User: The target is a DUF2007 domain-containing protein from Cytophagales.

Target sequence: MTDWQKVYSDRTEYRANIVVSVLEDKGIQPVLINKKDAAYQLGQFEVHVVADDVIRAIKIIKDDIKFE

Starting nanobody, numbered sequentially: EVQLVESGGGVVQPGGSLRLSCAASGFTISRYIMYWYRQAAGIERELIAIISPRGKTNYVDSVKGRFTISRDNSENTMYLQMNSLRAEDTGLYYCARLPLRRGRYRVPSYGGLHWGQGTLVTVSS

Predicted structure:
């Protein structure tokens, strides 16, 4: 299975969960991957989508979400 | 004016159940991404459940299978059904709304979400 691609990552679960929620609201099925088992200071929360959704997901994140 | 009022907290034994309510005013709850958060003493607020306008739900692993987020659009109210409660579920529970302005989600730093006052859940034997 090689059709999942990362479209967003963040050190905070809060922001990653927001991205997940927005993508779901726009009809994209994301997967949240928690990398807490990595080195303590290098942990990340990654949002992945299937390859067919990558371009649309990136556009949604860029255009529809403003992190302040 | 946007307001959120949590209720339904209380003292319950381990293994027990509670249903929390989040009554919203000043906006239509089904048009926004809504959250439940909790805060144990000495810890940052923890996101536990999300419901989207389309009704899609997401949970953190620690509550999956035990907690259910839902809403009643006719009452403009969101709920959190909590089953199989554990001592580590003790804390202050908040509902929150993700701001949306001119079609764009405005994701503030953690403390900038629209919060209610919180409702206290104590799980003790």
């Amino acid at each position: 299975m090689t059709d999942w691609q990362k479209v967003y990552s963040d050190r905070t679960e809060y922001r990653a969960n927001i991205v997940v929620s927005v993508l779901e609201d726009k009809g994209i099925q994301p997967v949240l991957i928690n990398k807490k088992d990595a080195a303590y200071q290098l942990g990340q929360f990654e949002v992945h989508v299937v390859a067919d959704d990558v371009i649309r997901a990136i556009k949604i994140i860029k255009d529809d979400i403003k992190f302040e | 004016e946007v307001q959120l009022v949590e209720s339904g907290g209380g003292v319950v034994q381990p293994g027990g159940s509670l249903r929390l309510s989040c009554a919203a005013s000043g906006f239509t709850i089904s048009r926004y991404i809504m959250y439940w958060y909790r805060q144990a003493a000495g810890i940052e607020r923890e996101l536990i459940a999300i419901i989207s306008p389309r009704g899609k739900t997401n949970y953190v692993d620690s509550v999956k299978g035990r907690f259910t987020i839902s809403r009643d659009n006719s009452e403009n109210t969101m709920y959190l059904q909590m089953n199989s409660l554990r001592a580590e579920d003790t804390g202050l529970y908040y509902c929150a709304r993700l701001p949306l302005r001119r079609g764009r989600y405005r994701v503030p730093s953690y403390g900038g979400l629209h919060w209610g006052q919180g409702t206290l859940v104590t799980v003790s034997s």

Expert: All structures and effects on binding here are a prediction model's estimates, not measured results.

User: Does K to Y at position 56 reduce the binder's hold on the target?

Expert: No, the predicted hold becomes much firmer, and this variant becomes the template for further edits. In CDR2, both lysine and tyrosine rest against target E24. Nearby, binder I50 gains contact with target S21, and binder S52 takes over from Y105 in hydrogen bonding to target D25. A broad ring may seat this loop better than a flexible, charged chain.

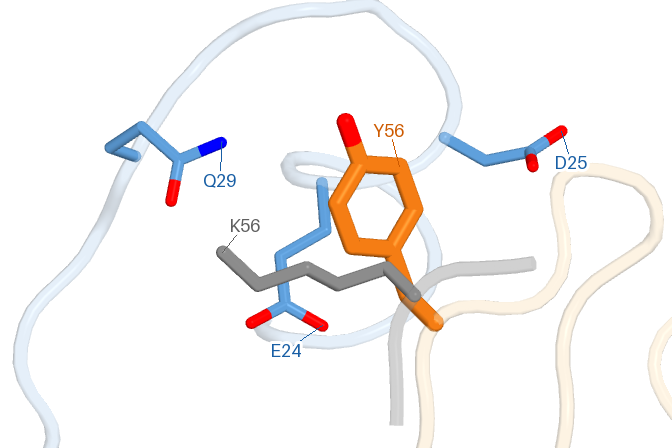
K to Y at position 56, with the old side chain gray, the new one orange, and target E24, D25 and Q29 blue. Dashes in these pictures mark polar contacts in a single prediction; the text counts only contacts that most of the models share.

User: Is Y to N at position 105 a help, a hindrance, or neither?

Expert: A large predicted hindrance. Y105 in CDR3 lies against target V22, while its backbone hydrogen bonds to those of target D64 and K66. With asparagine, the binder cannot be placed reliably. The ring may be needed to support that backbone pairing.

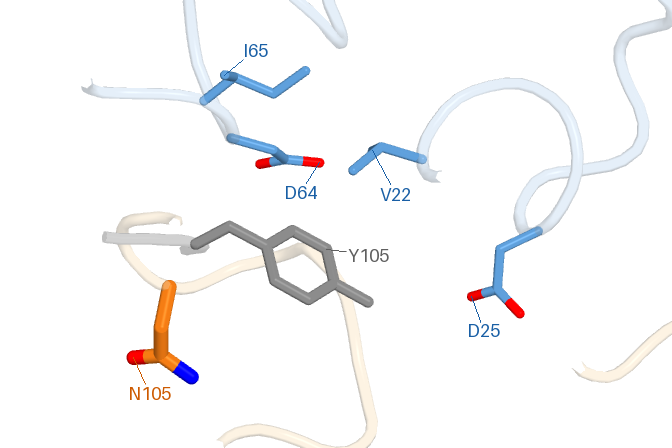
Y to N at position 105, with target V22, D25, D64 and I65.

User: With Y to H at position 105 and S to R at position 109, is the complex more or less stable?

Expert: Less stable, as modelled. Histidine keeps the backbone pairing and the contact with target V22. Binder S109 only grazes target E68, whereas arginine sits near target R15, where like charges could repel. Binder Y110 also loses target Y14. Neither edit can be blamed alone.

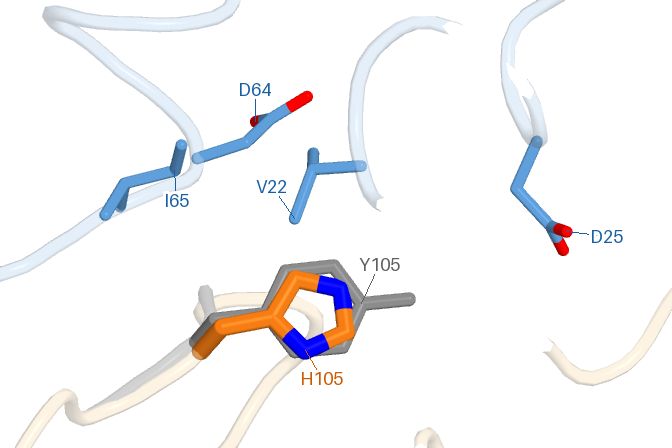
Y to H at position 105, with target V22, D25, D64 and I65.

User: State whether V to I at position 107 is favourable or unfavourable for binding.

Expert: Strongly unfavourable in the prediction. V107 in CDR3 nestles among target Y14, I18 and F67, its backbone paired with target K66 and E68. Isoleucine keeps the pairing but trades Y14 for target I65, and binder Y110 also comes off Y14. The site seems too snug for an extra carbon.

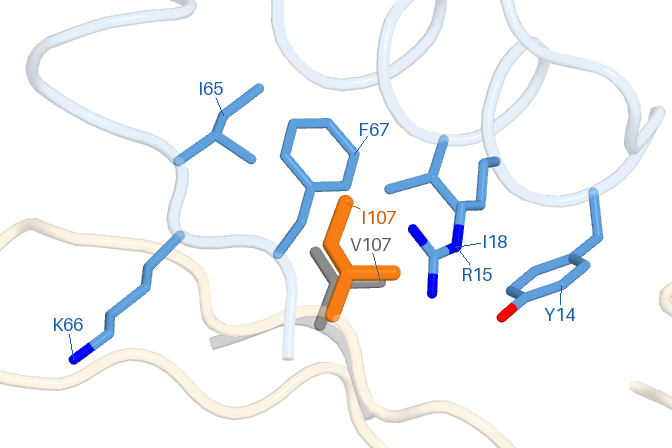
V to I at position 107, with target Y14, I18, I65 and F67.

User: Can the variant with Y to R at position 56 out-bind the template?

Expert: No, it is predicted to fall short. Arginine still meets target E24 but forms no salt bridge. Binder S52 and R54 lose hydrogen bonds to target D25, although others appear elsewhere. As with lysine, positive charge seems a poor substitute for the tyrosine ring.

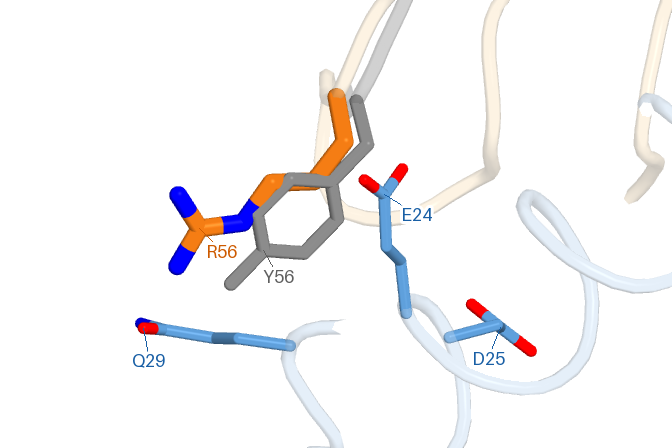
Y to R at position 56, with target E24, D25 and Q29.

User: Is the variant with V to F at position 107 predicted to bind more strongly?

Expert: No, it is predicted to bind far more weakly. No dependable complex emerges, so the new contacts are unknown. Phenylalanine probably overfills the space that valine occupies between target Y14, I18 and F67, consistent with the isoleucine result.

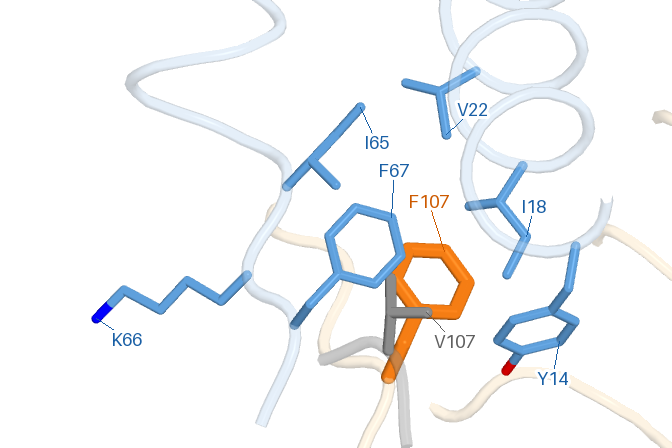
V to F at position 107, with target Y14, I18, V22 and F67.

User: Does Y to S at position 110 loosen the binder's hold?

Expert: Yes, the predicted hold is reduced. Y110 in CDR3 leans on target Y14, while serine makes no lasting contact. Binder L47 and I50 also lose touch with target N17. Serine is probably too short to help cover the Y14 ring.

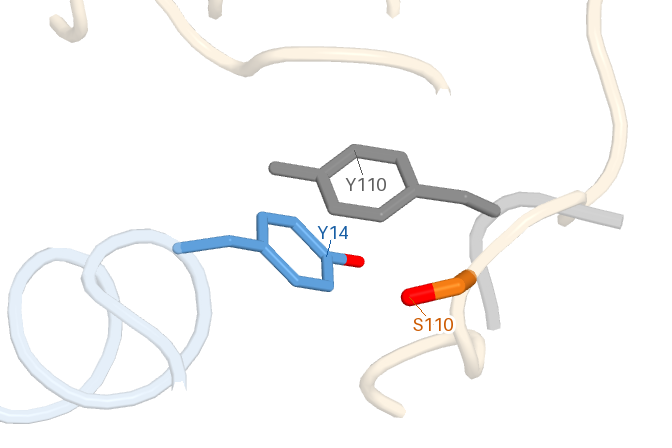
Y to S at position 110, with target Y14.

User: What is your verdict on N to L at position 58?

Expert: A hindrance, by prediction. N58 in CDR2 hydrogen bonds to target E24. Leucine cannot, and touches target N17 and V20 instead, while binder S52 loses its bond to target D25. The added nonpolar contact apparently does not repay these losses.

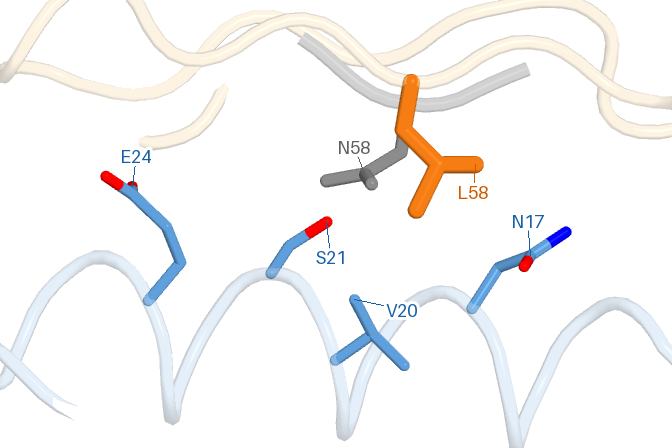
N to L at position 58, with target N17, V20, S21 and E24.

User: If Y to W at position 35 and R to I at position 104 go in, is the complex more or less stable?

Expert: More stable in the prediction, and both edits join the template. In CDR1, tryptophan keeps tyrosine's contact with target Y14 and also reaches I18. In CDR3, isoleucine stays against target K66 but gives up arginine's contact with D64 and hydrogen bond to the D63 backbone. Better hydrophobic packing is plausible, though the credit cannot be divided.

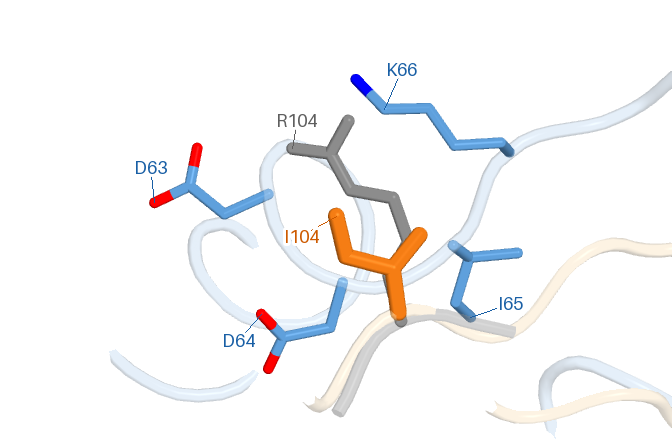
R to I at position 104, with target D63, D64, I65 and K66.

User: Are P to H at position 53 and Y to N at position 105 together favourable or unfavourable?

Expert: Very unfavourable, as computed. In the template, P53 touches target D25, and Y105 touches target V22 and K26. The variant has no trustworthy placement. Asparagine at 105 is already damaging alone, so this says little about histidine at 53.

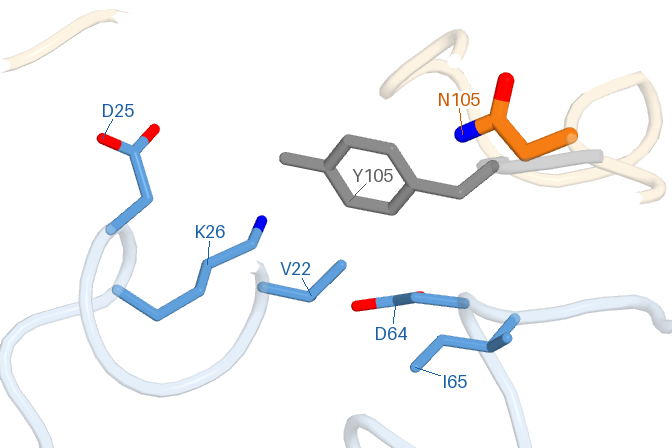
Y to N at position 105, overlaid on the template's pose, with target V22, K26, D64 and I65.

User: Can the variant with I to V at position 50 out-bind the template?

Expert: No, its predicted binding falls short. I50 in CDR2 presses against I18 and S21 on the target helix, and the shorter valine hardly reaches them. Binder N58 gains a hydrogen bond to target S21, apparently too little to offset the looser fit.

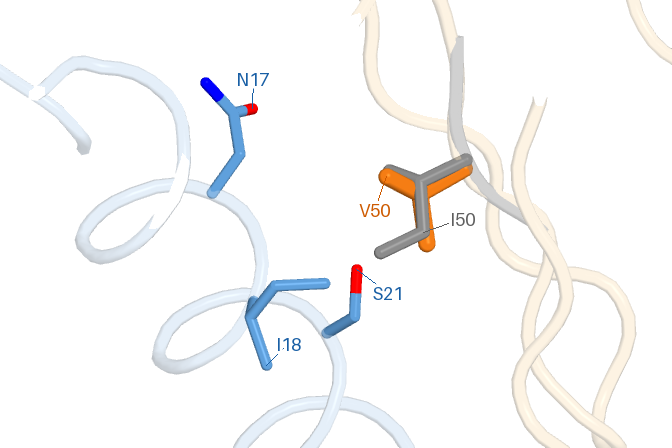
I to V at position 50, with target N17, I18 and S21.

User: Is binding predicted to be stronger with Y to W at position 56 and Y to F at position 110?

Expert: No, it is expected to be weaker. Tryptophan touches target E24 and Q29 but lacks the hydrogen bond to Q29 that Y56 makes in this template. Phenylalanine keeps the contact with target Y14. The lost bond may matter, but neither edit is tested alone.

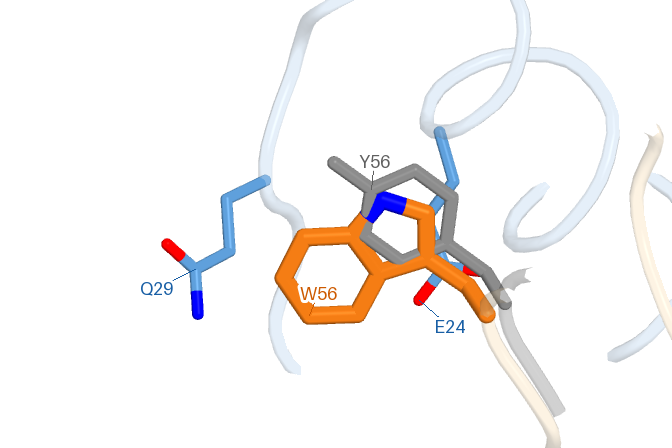
Y to W at position 56, with target E24 and Q29.

User: Do L to Y at position 98 and G to D at position 103 reduce the hold?

Expert: Yes, the predicted hold drops sharply. In the template's CDR3, L98 sits against target I18 and G103 skims target D64. The variant's placement is uncertain. Tyrosine might crowd I18, or aspartate might repel D64, but there are no reliable contacts to show either.

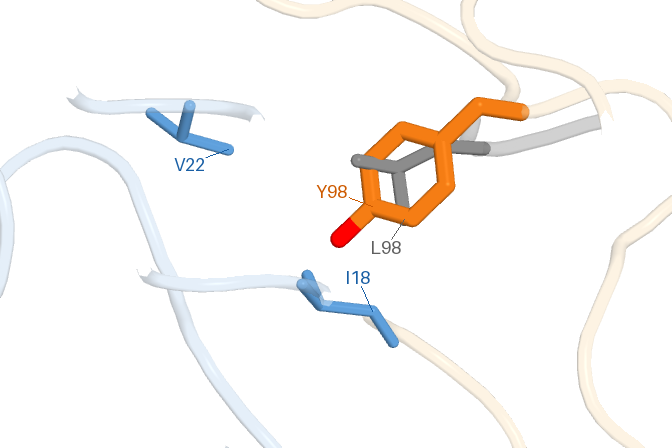
L to Y at position 98, with target I18 and V22.

User: Are Y to R at position 56 and N to S at position 58 a help, a hindrance, or neither?

Expert: A predicted hindrance. The hydrogen bonds from binder Y56 to target Q29 and from binder N58 to target E24 both disappear. Arginine only brushes those residues, and serine scarcely reaches target N17. This agrees with the earlier edits at each position.

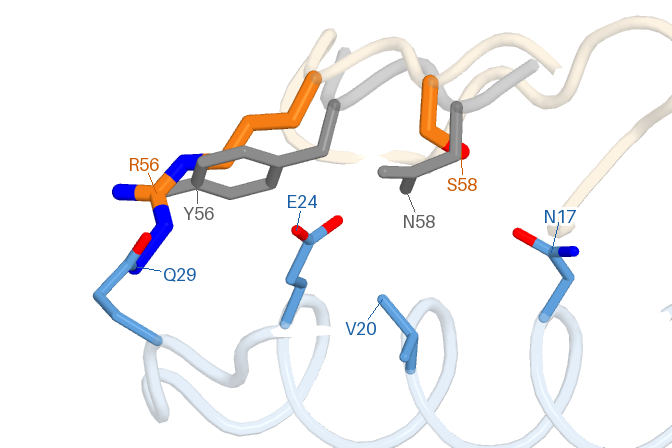
Y to R at position 56 and N to S at position 58, with target N17, V20, E24 and Q29.

User: With I to S at position 104 and S to N at position 109, is the complex more or less stable?

Expert: Much less stable, as modelled. Binder S104 and N109 gain hydrogen bonds to the target backbone at D63 and E68, respectively, but isoleucine's packing against target K66 goes. Such bonds may add little when they merely replace bonds to water. The contacts do not fully explain so large a drop.

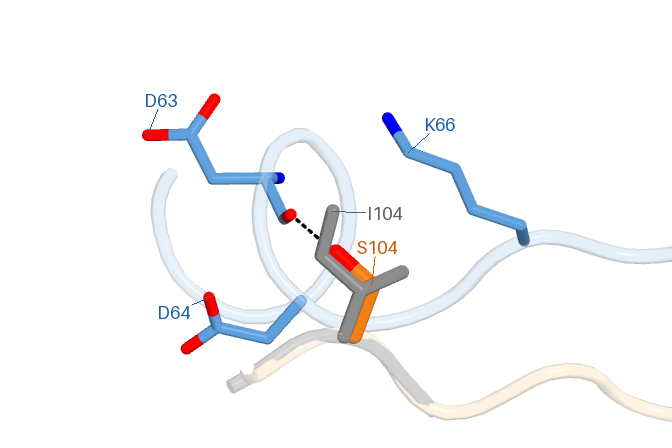
I to S at position 104, with target D63, D64 and K66.

User: State whether I to Q at position 104 is favourable or unfavourable.

Expert: Unfavourable, by prediction. Glutamine keeps the contact with target K66, adds D64 and hydrogen bonds to the D63 backbone, much as the original arginine does. Isoleucine fares better without those additions, suggesting that this position prefers a hydrophobic side chain beside the carbon stem of K66.

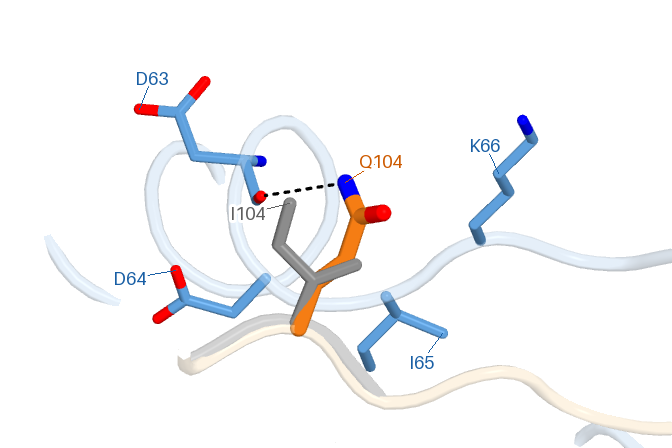
I to Q at position 104, with target D63, D64, I65 and K66.

User: Can the variant with P to T at position 53 out-bind the template?

Expert: Yes, it is predicted to, and it becomes the template. Proline in CDR2 simply rests on target D25. Threonine offers a hydroxyl and a backbone NH, both absent from proline, and hydrogen bonds to D25 through side chain and backbone. Binder S52 regains its bond to D25, and binder I33 now touches it too. Surrounding this aspartate with donors likely explains the gain.

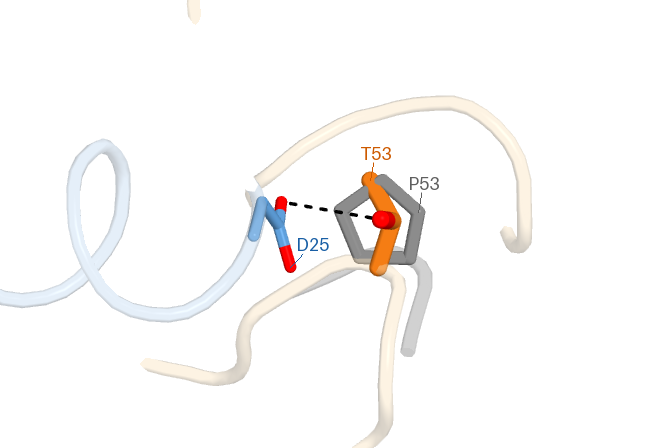
P to T at position 53, with target D25.

User: Is the variant with R to K at position 54 and Y to D at position 105 predicted to bind more strongly?

Expert: No, predicted binding is far weaker. In the template, R54 hydrogen bonds to target D25, and Y105 lies against target V22, D64 and I65. The variant settles into no convincing pose. Replacing the ring with a negative charge near D64 is a likely cause, though lysine may contribute.

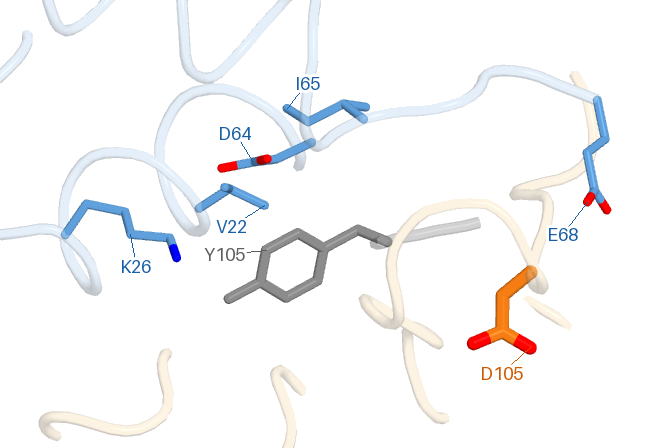
Y to D at position 105, overlaid on the template's pose, with target V22, K26, D64 and I65.

User: Do G to A at position 103 and Y to W at position 105 reduce the hold?

Expert: Yes, the computed hold is greatly reduced, and the binder's placement is unreliable. Tryptophan may be too bulky for tyrosine's place by target V22 and I65, or alanine may restrict a bend that glycine allows near target D64. The two effects cannot be separated.

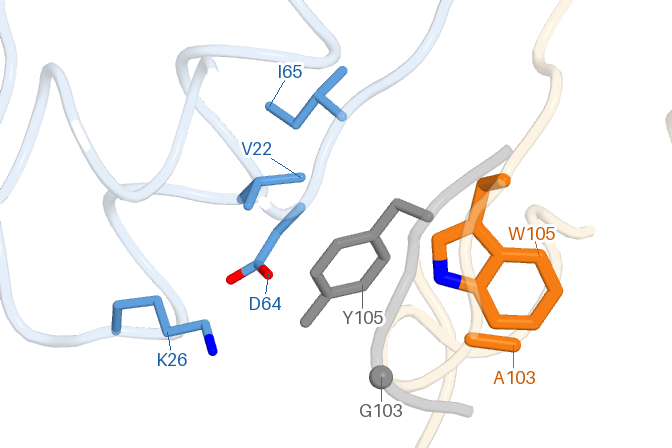
Y to W at position 105 and G to A at position 103, with target V22, K26, D64 and I65.

User: Which design ranks best overall?

Expert: The one carrying Y to W at position 35, P to T at position 53, K to Y at position 56 and R to I at position 104. Its predicted binding is far better than the starting nanobody's, and its interface is modelled with confidence.

Final sequence: EVQLVESGGGVVQPGGSLRLSCAASGFTISRYIMWWYRQAAGIERELIAIISTRGYTNYVDSVKGRFTISRDNSENTMYLQMNSLRAEDTGLYYCARLPLRRGIYRVPSYGGLHWGQGTLVTVSS

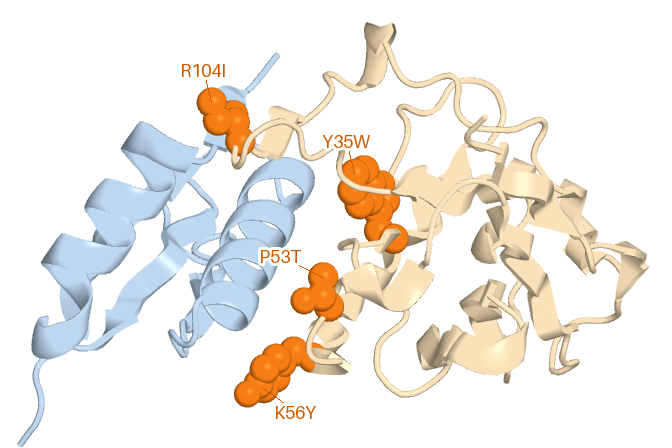
The final complex, with the target pale blue, the binder pale orange, and side chains that differ from the start as orange spheres.

User: What does this target want from a binder?

Expert: The predictions favour a CDR3 whose backbone pairs with target D64, K66 and E68, anchored by tyrosine at 105 and a compact valine at 107. Beside these, they prefer hydrophobic isoleucine at 104, while binder R106 forms a salt bridge with target E68.

On the target helix, they favour close nonpolar cover of Y14 and I18, supplied by binder W35, I50, L98 and Y110. The polar patch needs well-placed hydrogen bonds from CDR2: S52, T53 and R54 to target D25, N58 to target E24, and Y56 to target Q29, with its ring against E24.

They argue against enlarging binder position 107, replacing tyrosine at 105, shortening 50 or 110, and putting leucine at 58 or a positive charge at 56. Extra hydrogen bonds are not expected to help when they cost a well-fitted hydrophobic side chain.